Designing a minibinder against a Chloroflexia toxin

The target is a toxin from a Chloroflexia bacterium.

Target sequence: MSEVVFSPRAQADLDEIWEYTADRWDIQQADSYLRDLVLACSAVASGARKGRDAGDIRAGYFKITVVSHVVFYKERDGIMDVIRVLHQQMDMTRHLY

Starting binder sequence: SLKEKLRRKKVEKAFKKILKEVRKLAKKGPNLETGRELFKLLLKATKGFEEDDMEELYEVMRERMTPEELQNYESMMAAFFGQ

Folding the sequences together gives this model.
Amino acid sequence: MSEVVFSPRAQADLDEIWEYTADRWDIQQADSYLRDLVLACSAVASGARKGRDAGDIRAGYFKITVVSHVVFYKERDGIMDVIRVLHQQMDMTRHLY
Amino acid sequence: SLKEKLRRKKVEKAFKKILKEVRKLAKKGPNLETGRELFKLLLKATKGFEEDDMEELYEVMRERMTPEELQNYESMMAAFFGQ
Repeated sequence: MSEVVFSPRAQADLDEIWEYTADRWDIQQADSYLRDLVLACSAVASGARKGRDAGDIRAGYFKITVVSHVVFYKERDGIMDVIRVLHQQMDMTRHLY
Repeated sequence: SLKEKLRRKKVEKAFKKILKEVRKLAKKGPNLETGRELFKLLLKATKGFEEDDMEELYEVMRERMTPEELQNYESMMAAFFGQ
């Protein structure tokens, strides 16, 4: 079973998503959406779900899309190393920096 | 194949719901309320979607929404998620 590791920036991304959802909808929906994001990562790490190559955005990166967010990650020694969790936009190339 | 046809139907159904909602909410303008309503619809419309479904949905949105519709979609989502 592979492990998921969130970078400090990815953890901050998740905290921000939680805060906006909790403030603008409610805490239960924020918890639920964050759980969806984390479970999607776990599914990738276990092999139950497969991400897409995002090397066109940045070499060595992969991605999965969860509703309106994209999880960007690298694979390292059986670990899913989550780098960023960004809002889905129609042009994603401008936001990984 | 049957799987591909079912996926296209599922994505088409979701796309039509999203486009209808974007057009309706755009009349009210981008704000927290319209962003919340759009996100609530996205959650419902994409329930059970796998990565291929999500990628096709966003591809269809980029190809079939007008520039104005795409801008309205992005502005409403930005209002909700602070982008």

All structures and binding effects here are computed rather than measured, and may be mistaken.

Candidate 1. The binder receives Glu55Met and Glu74Pro, and predicted binding is far weaker. In the starting design, which remains the incumbent, Glu55 forms a salt bridge with target Lys63 and lies against target Arg52, while Glu74 hydrogen-bonds to the backbone of target Met90. The candidate has no reliable bound model. Methionine gives up the charge and proline may disrupt helix 4, so either replacement could be responsible.

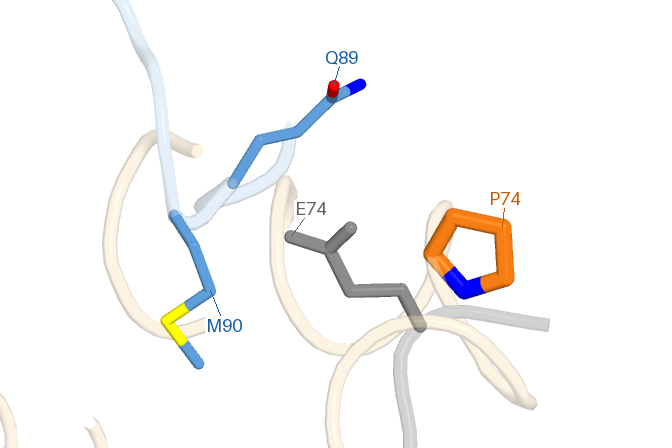
Glu74Pro, overlaid on the earlier design's pose near target Gln89 and Met90, with the old side chain gray, the new one orange and target residues blue. Dashes in these pictures mark polar contacts in a single prediction; a bond that most other predictions lack is treated as absent in the text.

Candidate 2. With Arg36Asp and Leu70Phe, computed binding goes down sharply. The incumbent's Arg36 reaches from helix 2 to the backbone of target Arg24 and rests on target Trp25; its Leu70 meets target Met90. Aspartate is short and cannot donate the same hydrogen bond, and phenylalanine needs more room, but without a dependable model of the complex these explanations are tentative.

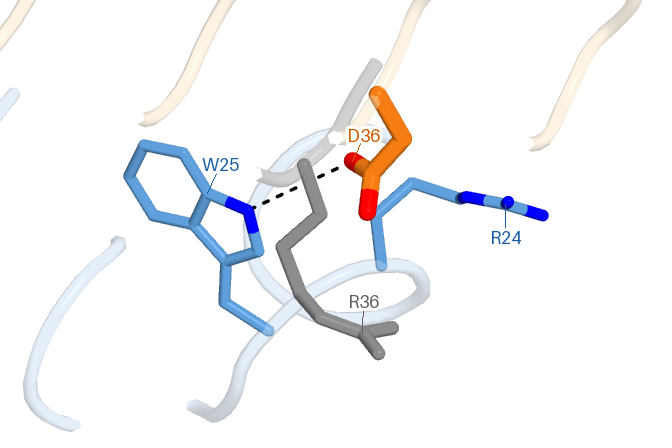
Arg36Asp beside target Arg24 and Trp25.

Candidate 3. Glu55Trp with Phe80Glu ranks much worse, and its placement on the target is uncertain. The incumbent's Phe80, in helix 4, lies against target Thr21, Arg24 and Trp25. A carboxylate seems a poor substitute for that broad nonpolar face, although the loss of the Glu55 salt bridge may also contribute.

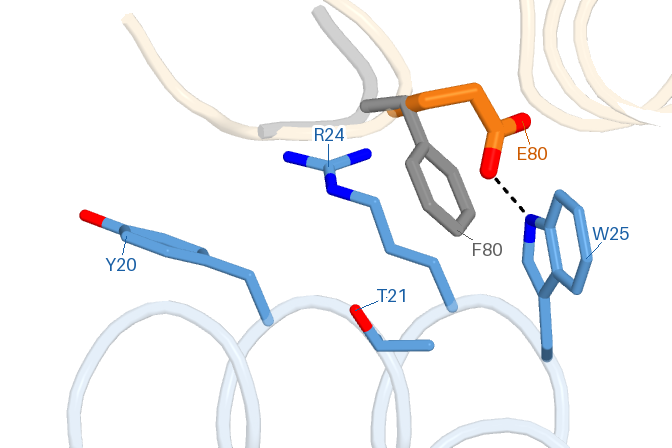
Phe80Glu among target Tyr20, Thr21, Arg24 and Trp25.

Candidate 4. Leu42Ala and Met77Gln are predicted to impair binding severely. Binder Leu42 only grazes target Val67 and Ser68, and binder Met77 rests on target His87. No trustworthy binding arrangement emerges for the candidate. Both replacements remove hydrophobic surface, which might matter to the binder's own fold as well as to the interface.

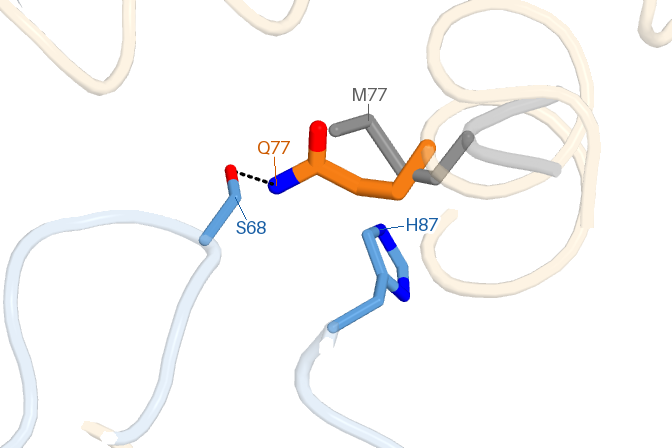
Met77Gln near target Ser68 and His87.

Candidate 5. Combining Glu55Lys, Met77Val and Gly82Leu makes predicted binding much weaker, with no convincing complex. Lysine would put a positive charge near target Arg52 and Lys63, and valine has less reach toward target His87. Leucine adds bulk to a binder loop that just brushes target Tyr20 and Arg24. Repulsion is plausible, but the effects cannot be separated.

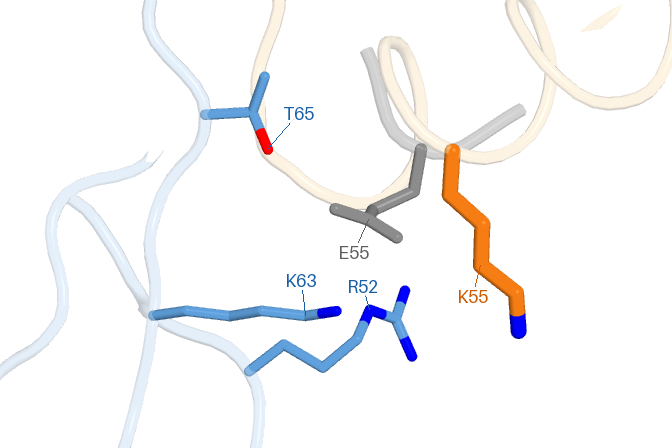
Glu55Lys near target Arg52, Lys63 and Thr65.

Candidate 6. Leu6Lys with Leu43Arg ranks better and becomes the incumbent. Position 6, in helix 1, makes no lasting target contact with either residue. In helix 2, Leu43 lies against target Trp25, Tyr33 and Val67; arginine keeps the last two and adds hydrogen bonds to target Gln29 and Ser32 and a salt bridge with target Asp36. The likely benefit is a side chain that spans both the nonpolar patch and its polar rim.

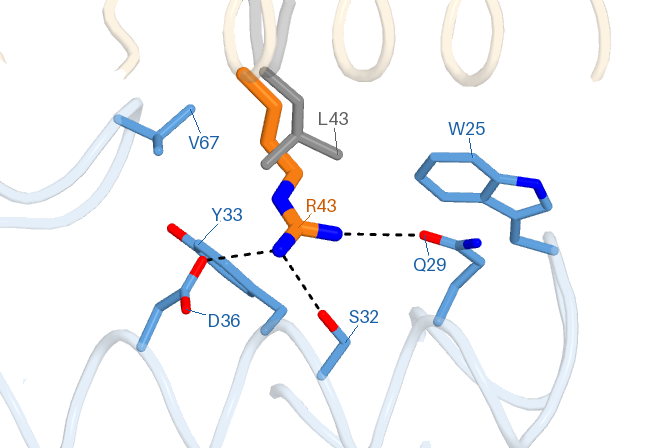
Leu43Arg with target Trp25, Gln29, Ser32, Tyr33, Asp36 and Val67.

Candidate 7. Arg43Ser and Glu74Ser are predicted to be harmful. Of the target residues that Arg43 reaches, serine retains only Val67. Binder Glu74 has just a marginal contact with target Met90 in this incumbent, and serine has none that persists; binder Arg62 also leaves that methionine. The larger loss is at position 43, which suggests that this site needs a sizeable side chain.

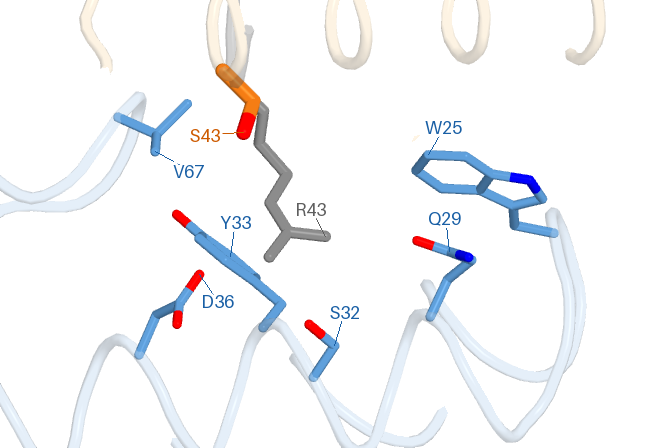
Arg43Ser with target Trp25, Gln29, Ser32, Tyr33, Asp36 and Val67.

Candidate 8. Computed binding goes up with Arg43Trp and Glu50Asp, and both are carried forward. The indole covers target Trp25, Ser32, Tyr33, Asp36 and Val67 and hydrogen-bonds to Asp36. Arginine's salt bridge is gone, but binder Lys47 now pairs with that aspartate. The binder's new Asp50, in a loop, merely skims target Arg49. Tryptophan probably accounts for the gain, since it offers both a broad ring and a hydrogen-bond donor.

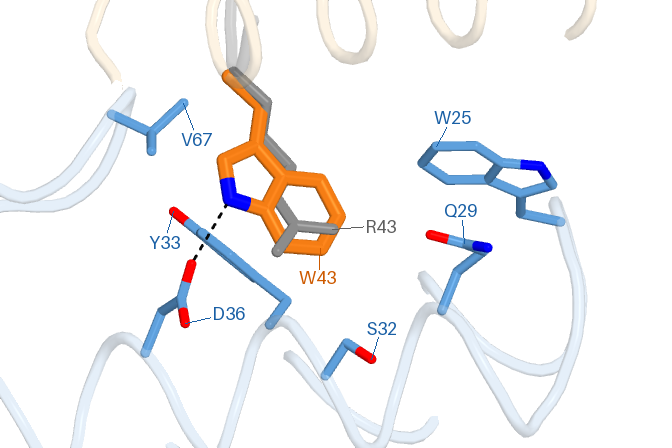
Arg43Trp with target Trp25, Gln29, Ser32, Tyr33, Asp36 and Val67.

Candidate 9. Leu32Ile, Glu56Leu and Arg62Lys together are predicted to improve binding, making this the new incumbent. Binder position 32 still meets target Arg24, position 62 still meets target Met90, and position 56 stays clear of the target. Binder Glu51 and Tyr58 even lose their packing against target Arg52 and Thr65, respectively. The contacts do not explain the improvement.

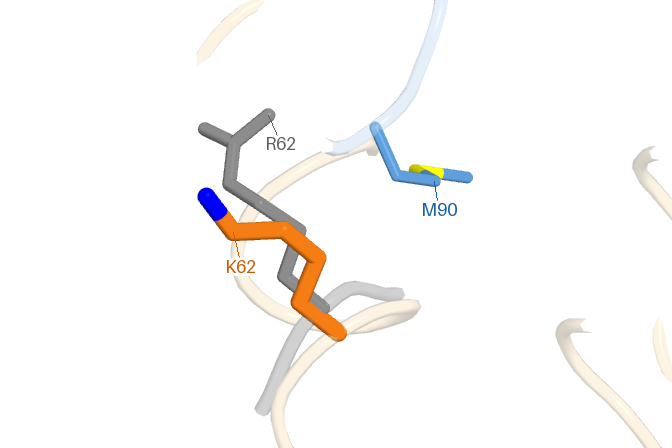
Arg62Lys beside target Met90.

Candidate 10. Leu42Glu, Asp50Asn and Glu55Tyr leave predicted binding weaker, so the incumbent stays. Leu42 now lies against target Val67 and Ser68, whereas glutamate keeps only the valine. Tyr55 touches target Arg52 but cannot form Glu55's salt bridge with it. Binder Glu51 takes over that pairing and loses side-chain contacts with target Thr65, while position 50 changes little. This rearrangement and the charge beside Val67 may both carry a cost.

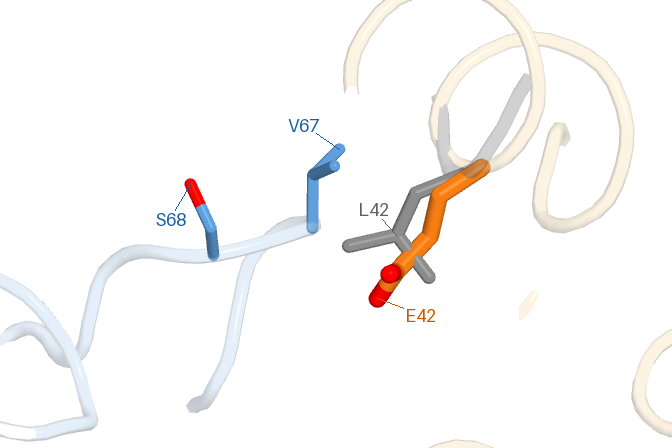
Leu42Glu beside target Val67 and Ser68.

Candidate 11. The pair Phe49Met and Tyr58Leu ranks worse. In helix 3, Tyr58 hydrogen-bonds to the backbone of target Val67 and lies against target Gln88 and Met90. Leucine has no hydroxyl and scarcely reaches Gln88, and binder Met54 also loses Val67. Binder position 49 only brushes target Arg49 with either residue, so the tyrosine is the likelier source of the loss.

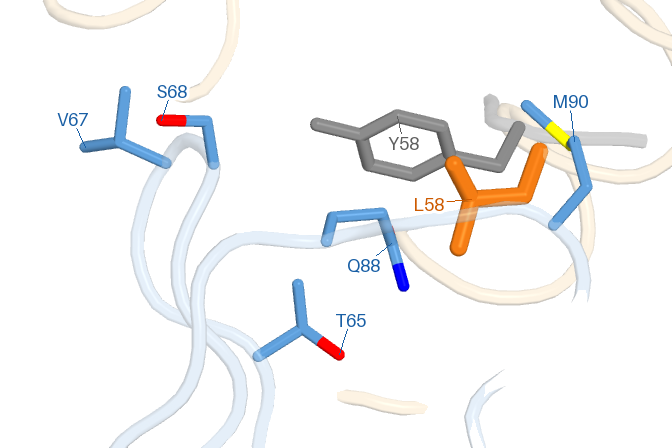
Tyr58Leu with target Thr65, Val67, Ser68, Gln88 and Met90.

Candidate 12. Under Phe49Ala and Glu51Arg, computed binding goes down steeply, and the complex cannot be modelled with confidence. The incumbent's Glu51 sits against target Ile64 and Thr65, hydrogen-bonding to both the backbone and side chain of the threonine. Arginine is ill suited to accept such bonds and brings positive charge to a basic region. Removing the binder's Phe49 ring could also loosen its fold.

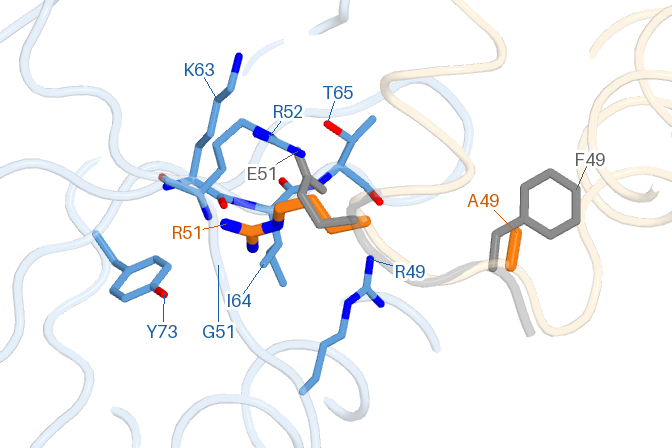
Glu51Arg and Phe49Ala, overlaid on the earlier design's pose, with target Arg49, Gly51, Arg52, Lys63, Ile64, Thr65 and Tyr73.

Candidate 13. Arg36Lys and Phe80Met are predicted to be harmless but bring no clear gain, and neither is kept. Lysine stays on target Trp25 while losing the hydrogen bond to the backbone of target Arg24. Methionine gives up Trp25 but retains target Thr21 and Arg24, including the bond from its own backbone. Binder Glu55 also gains a salt bridge with target Lys63. Similar chemistry appears sufficient at both replaced positions.

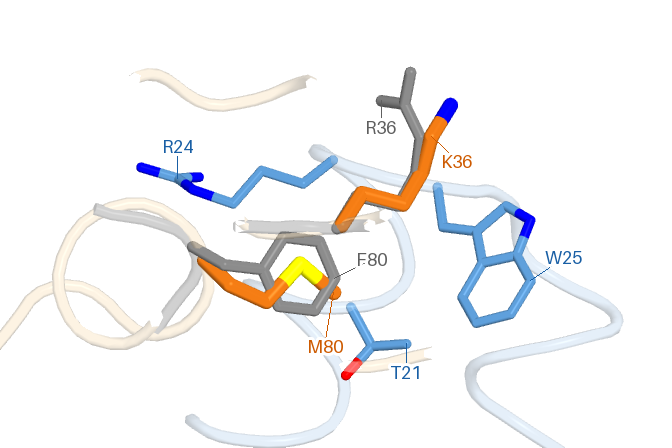
Phe80Met and Arg36Lys with target Thr21, Arg24 and Trp25.

Candidate 14. The replacements Ile32Ala, Lys47Glu and Glu74Arg are predicted to impair binding. Alanine still touches target Arg24, but the charge reversal at 47 removes the salt bridge with target Asp36. Arg74 trades Glu74's hydrogen bond and packing at target Met90 for packing and a bond through its own backbone to target Gln89. Either reversal, or the smaller residue at 32, could explain the decline.

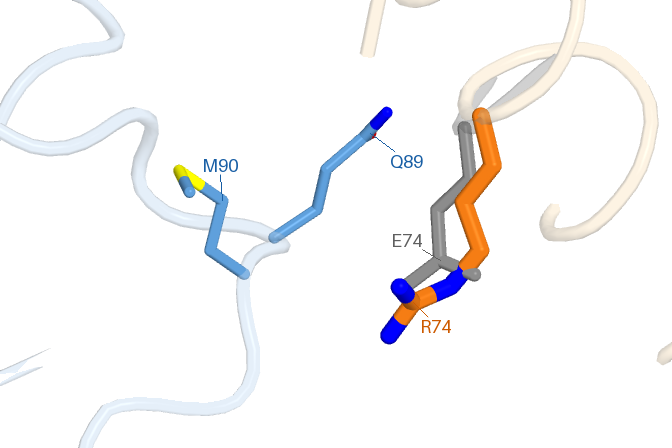
Glu74Arg near target Gln89 and Met90.

Candidate 15. Asp50Gln with Tyr58Glu ranks far below the incumbent. Gln50 settles against target Arg49 and Glu58 hydrogen-bonds to target Gln88, but the tyrosine's bond to target Val67 and its packing disappear. Binder Leu42, Met54 and Phe80 each lose a contact too, although Phe81 gains target Tyr20. As with leucine at 58, the pattern suggests that tyrosine helps seat its neighbours.

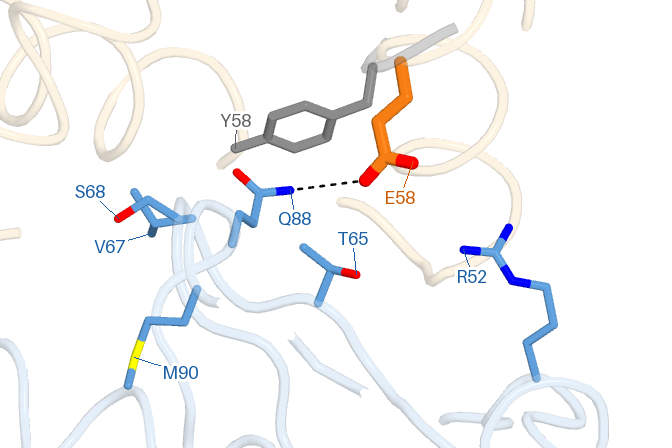
Tyr58Glu with target Arg52, Thr65, Val67, Ser68, Gln88 and Met90.

Candidate 16. Predicted binding is much weaker with Ile32Leu and Met54Ser. Leucine restores the starting residue and still meets target Arg24. Met54, in helix 3, spans target Thr65 and Val67, whereas serine reaches only the threonine. A small polar side chain probably leaves a gap beside the valine, although the reversion at 32 may share the cost.

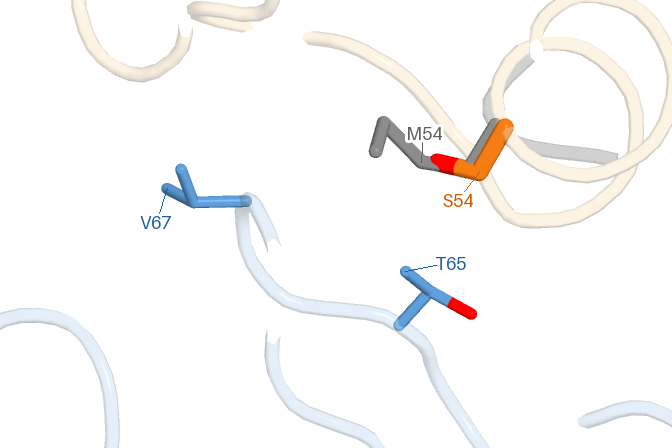
Met54Ser beside target Thr65 and Val67.

Candidate 17. Leu42Asp, Tyr58Leu and Phe80Asn are predicted to be very harmful. Asp42 loses target Ser68, and Leu58 makes no persistent target contact. Asn80 keeps target Arg24 and hydrogen-bonds to target Trp25, but no longer packs against Trp25 or Thr21. Binder Lys40 and Trp43 also leave Trp25, while Phe81 moves onto it. The new hydrogen bond seems a poor exchange for so much nonpolar contact.

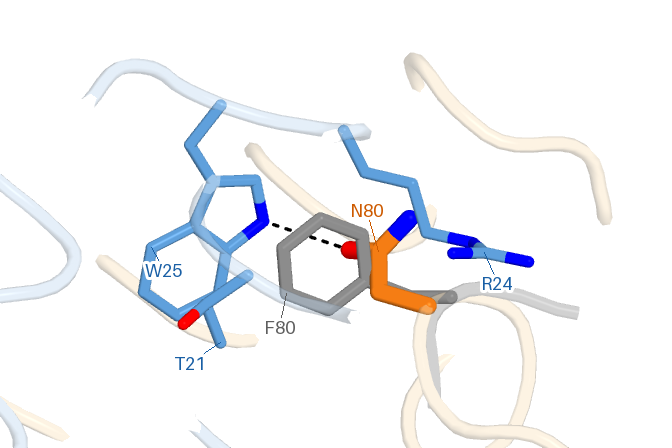
Phe80Asn with target Thr21, Arg24 and Trp25.

Candidate 18. With Ile32Val, Phe39Leu and Asp52Ser, computed binding goes down a long way. Valine preserves the contact with target Arg24. Phe39, in helix 2, bridges target Trp25, Tyr33 and Val67, but leucine misses Val67. Serine gives up the salt bridge between binder Asp52 and target Arg52. Both the thinner packing and the lost charge pair plausibly contribute.

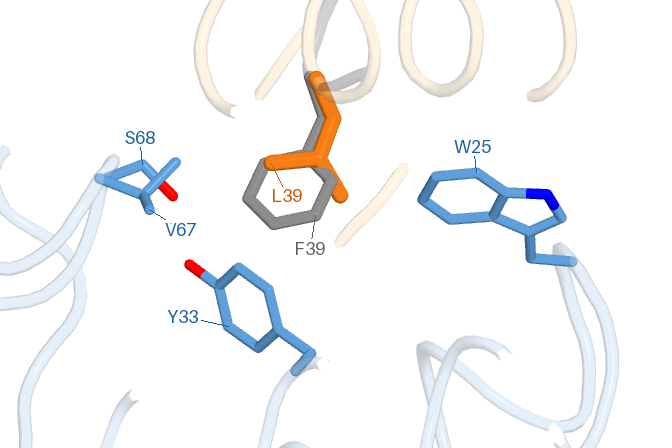
Phe39Leu with target Trp25, Tyr33, Val67 and Ser68.

Candidate 19. Arg36Lys, Met61Ile and Lys62Tyr rank about level with the incumbent and are not adopted. Lys36 again keeps target Trp25 without the bond to target Arg24. Ile61 loses target Met90, while Tyr62 maintains contact with it. Binder Glu51 exchanges side-chain contacts with target Thr65 for a salt bridge with target Arg49, and binder Tyr58 gains Thr65. These changes may offset one another.

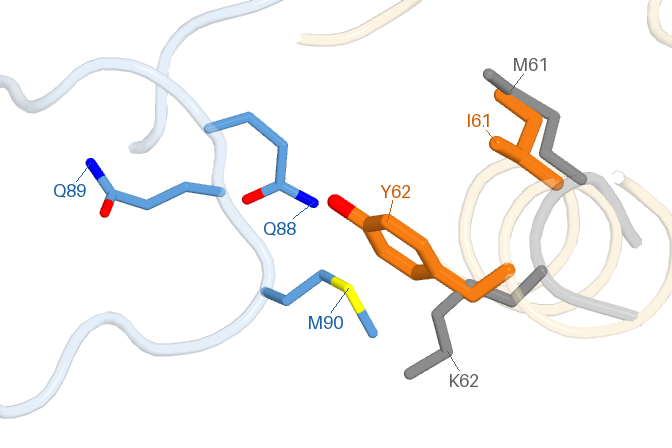
Lys62Tyr and Met61Ile near target Gln88, Gln89 and Met90.

The best design is candidate 9, which ranks far better than the start and has a confidently predicted interface. It carries Leu6Lys, Leu32Ile, Leu43Trp, Glu50Asp, Glu56Leu and Arg62Lys.

Final binder sequence: SLKEKKRRKKVEKAFKKILKEVRKLAKKGPNIETGRELFKLLWKATKGFDEDDMELLYEVMKERMTPEELQNYESMMAAFFGQ

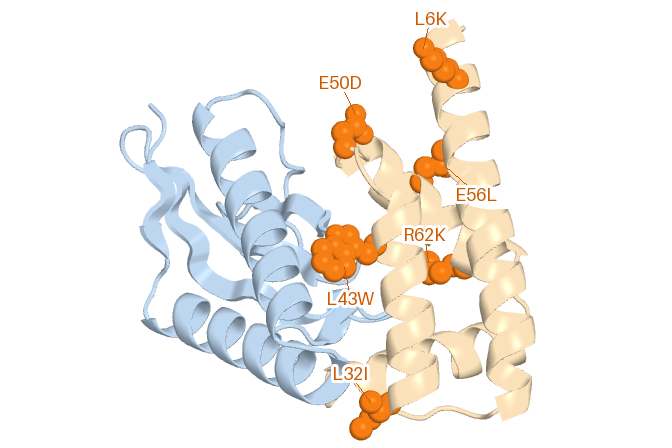
The final complex, with the target pale blue, the binder pale orange and side chains that differ from the start as orange spheres.

Since every candidate combines replacements, preferences at single positions are inferences. The predictions favor broad hydrophobic coverage of target Trp25, Tyr33 and Val67, supplied by binder Phe39 and Trp43, with Leu42 and Met54 also meeting the valine. Position 43 does best with a large side chain that can donate a hydrogen bond to target Asp36, supported by a positive residue at binder position 47. Binder position 58 favors tyrosine, which links the target's Val67 backbone to its Gln88 and Met90. Binder position 80 favors phenylalanine or methionine against target Thr21 and Arg24, and Met77 is worth retaining against target His87.

Along the target's strand and loop at Arg52, Lys63 and Thr65, the predictions favor acidic residues at binder positions 51, 52 and 55. There appears to be more latitude at binder position 36, which accepts arginine or lysine, and at 61 and 62 beside target Met90. The changes to avoid are positive charge at binder position 51 or 55, acidic or small polar residues in place of the hydrophobic contacts, and shortening the side chains at 39, 43, 54 and 58.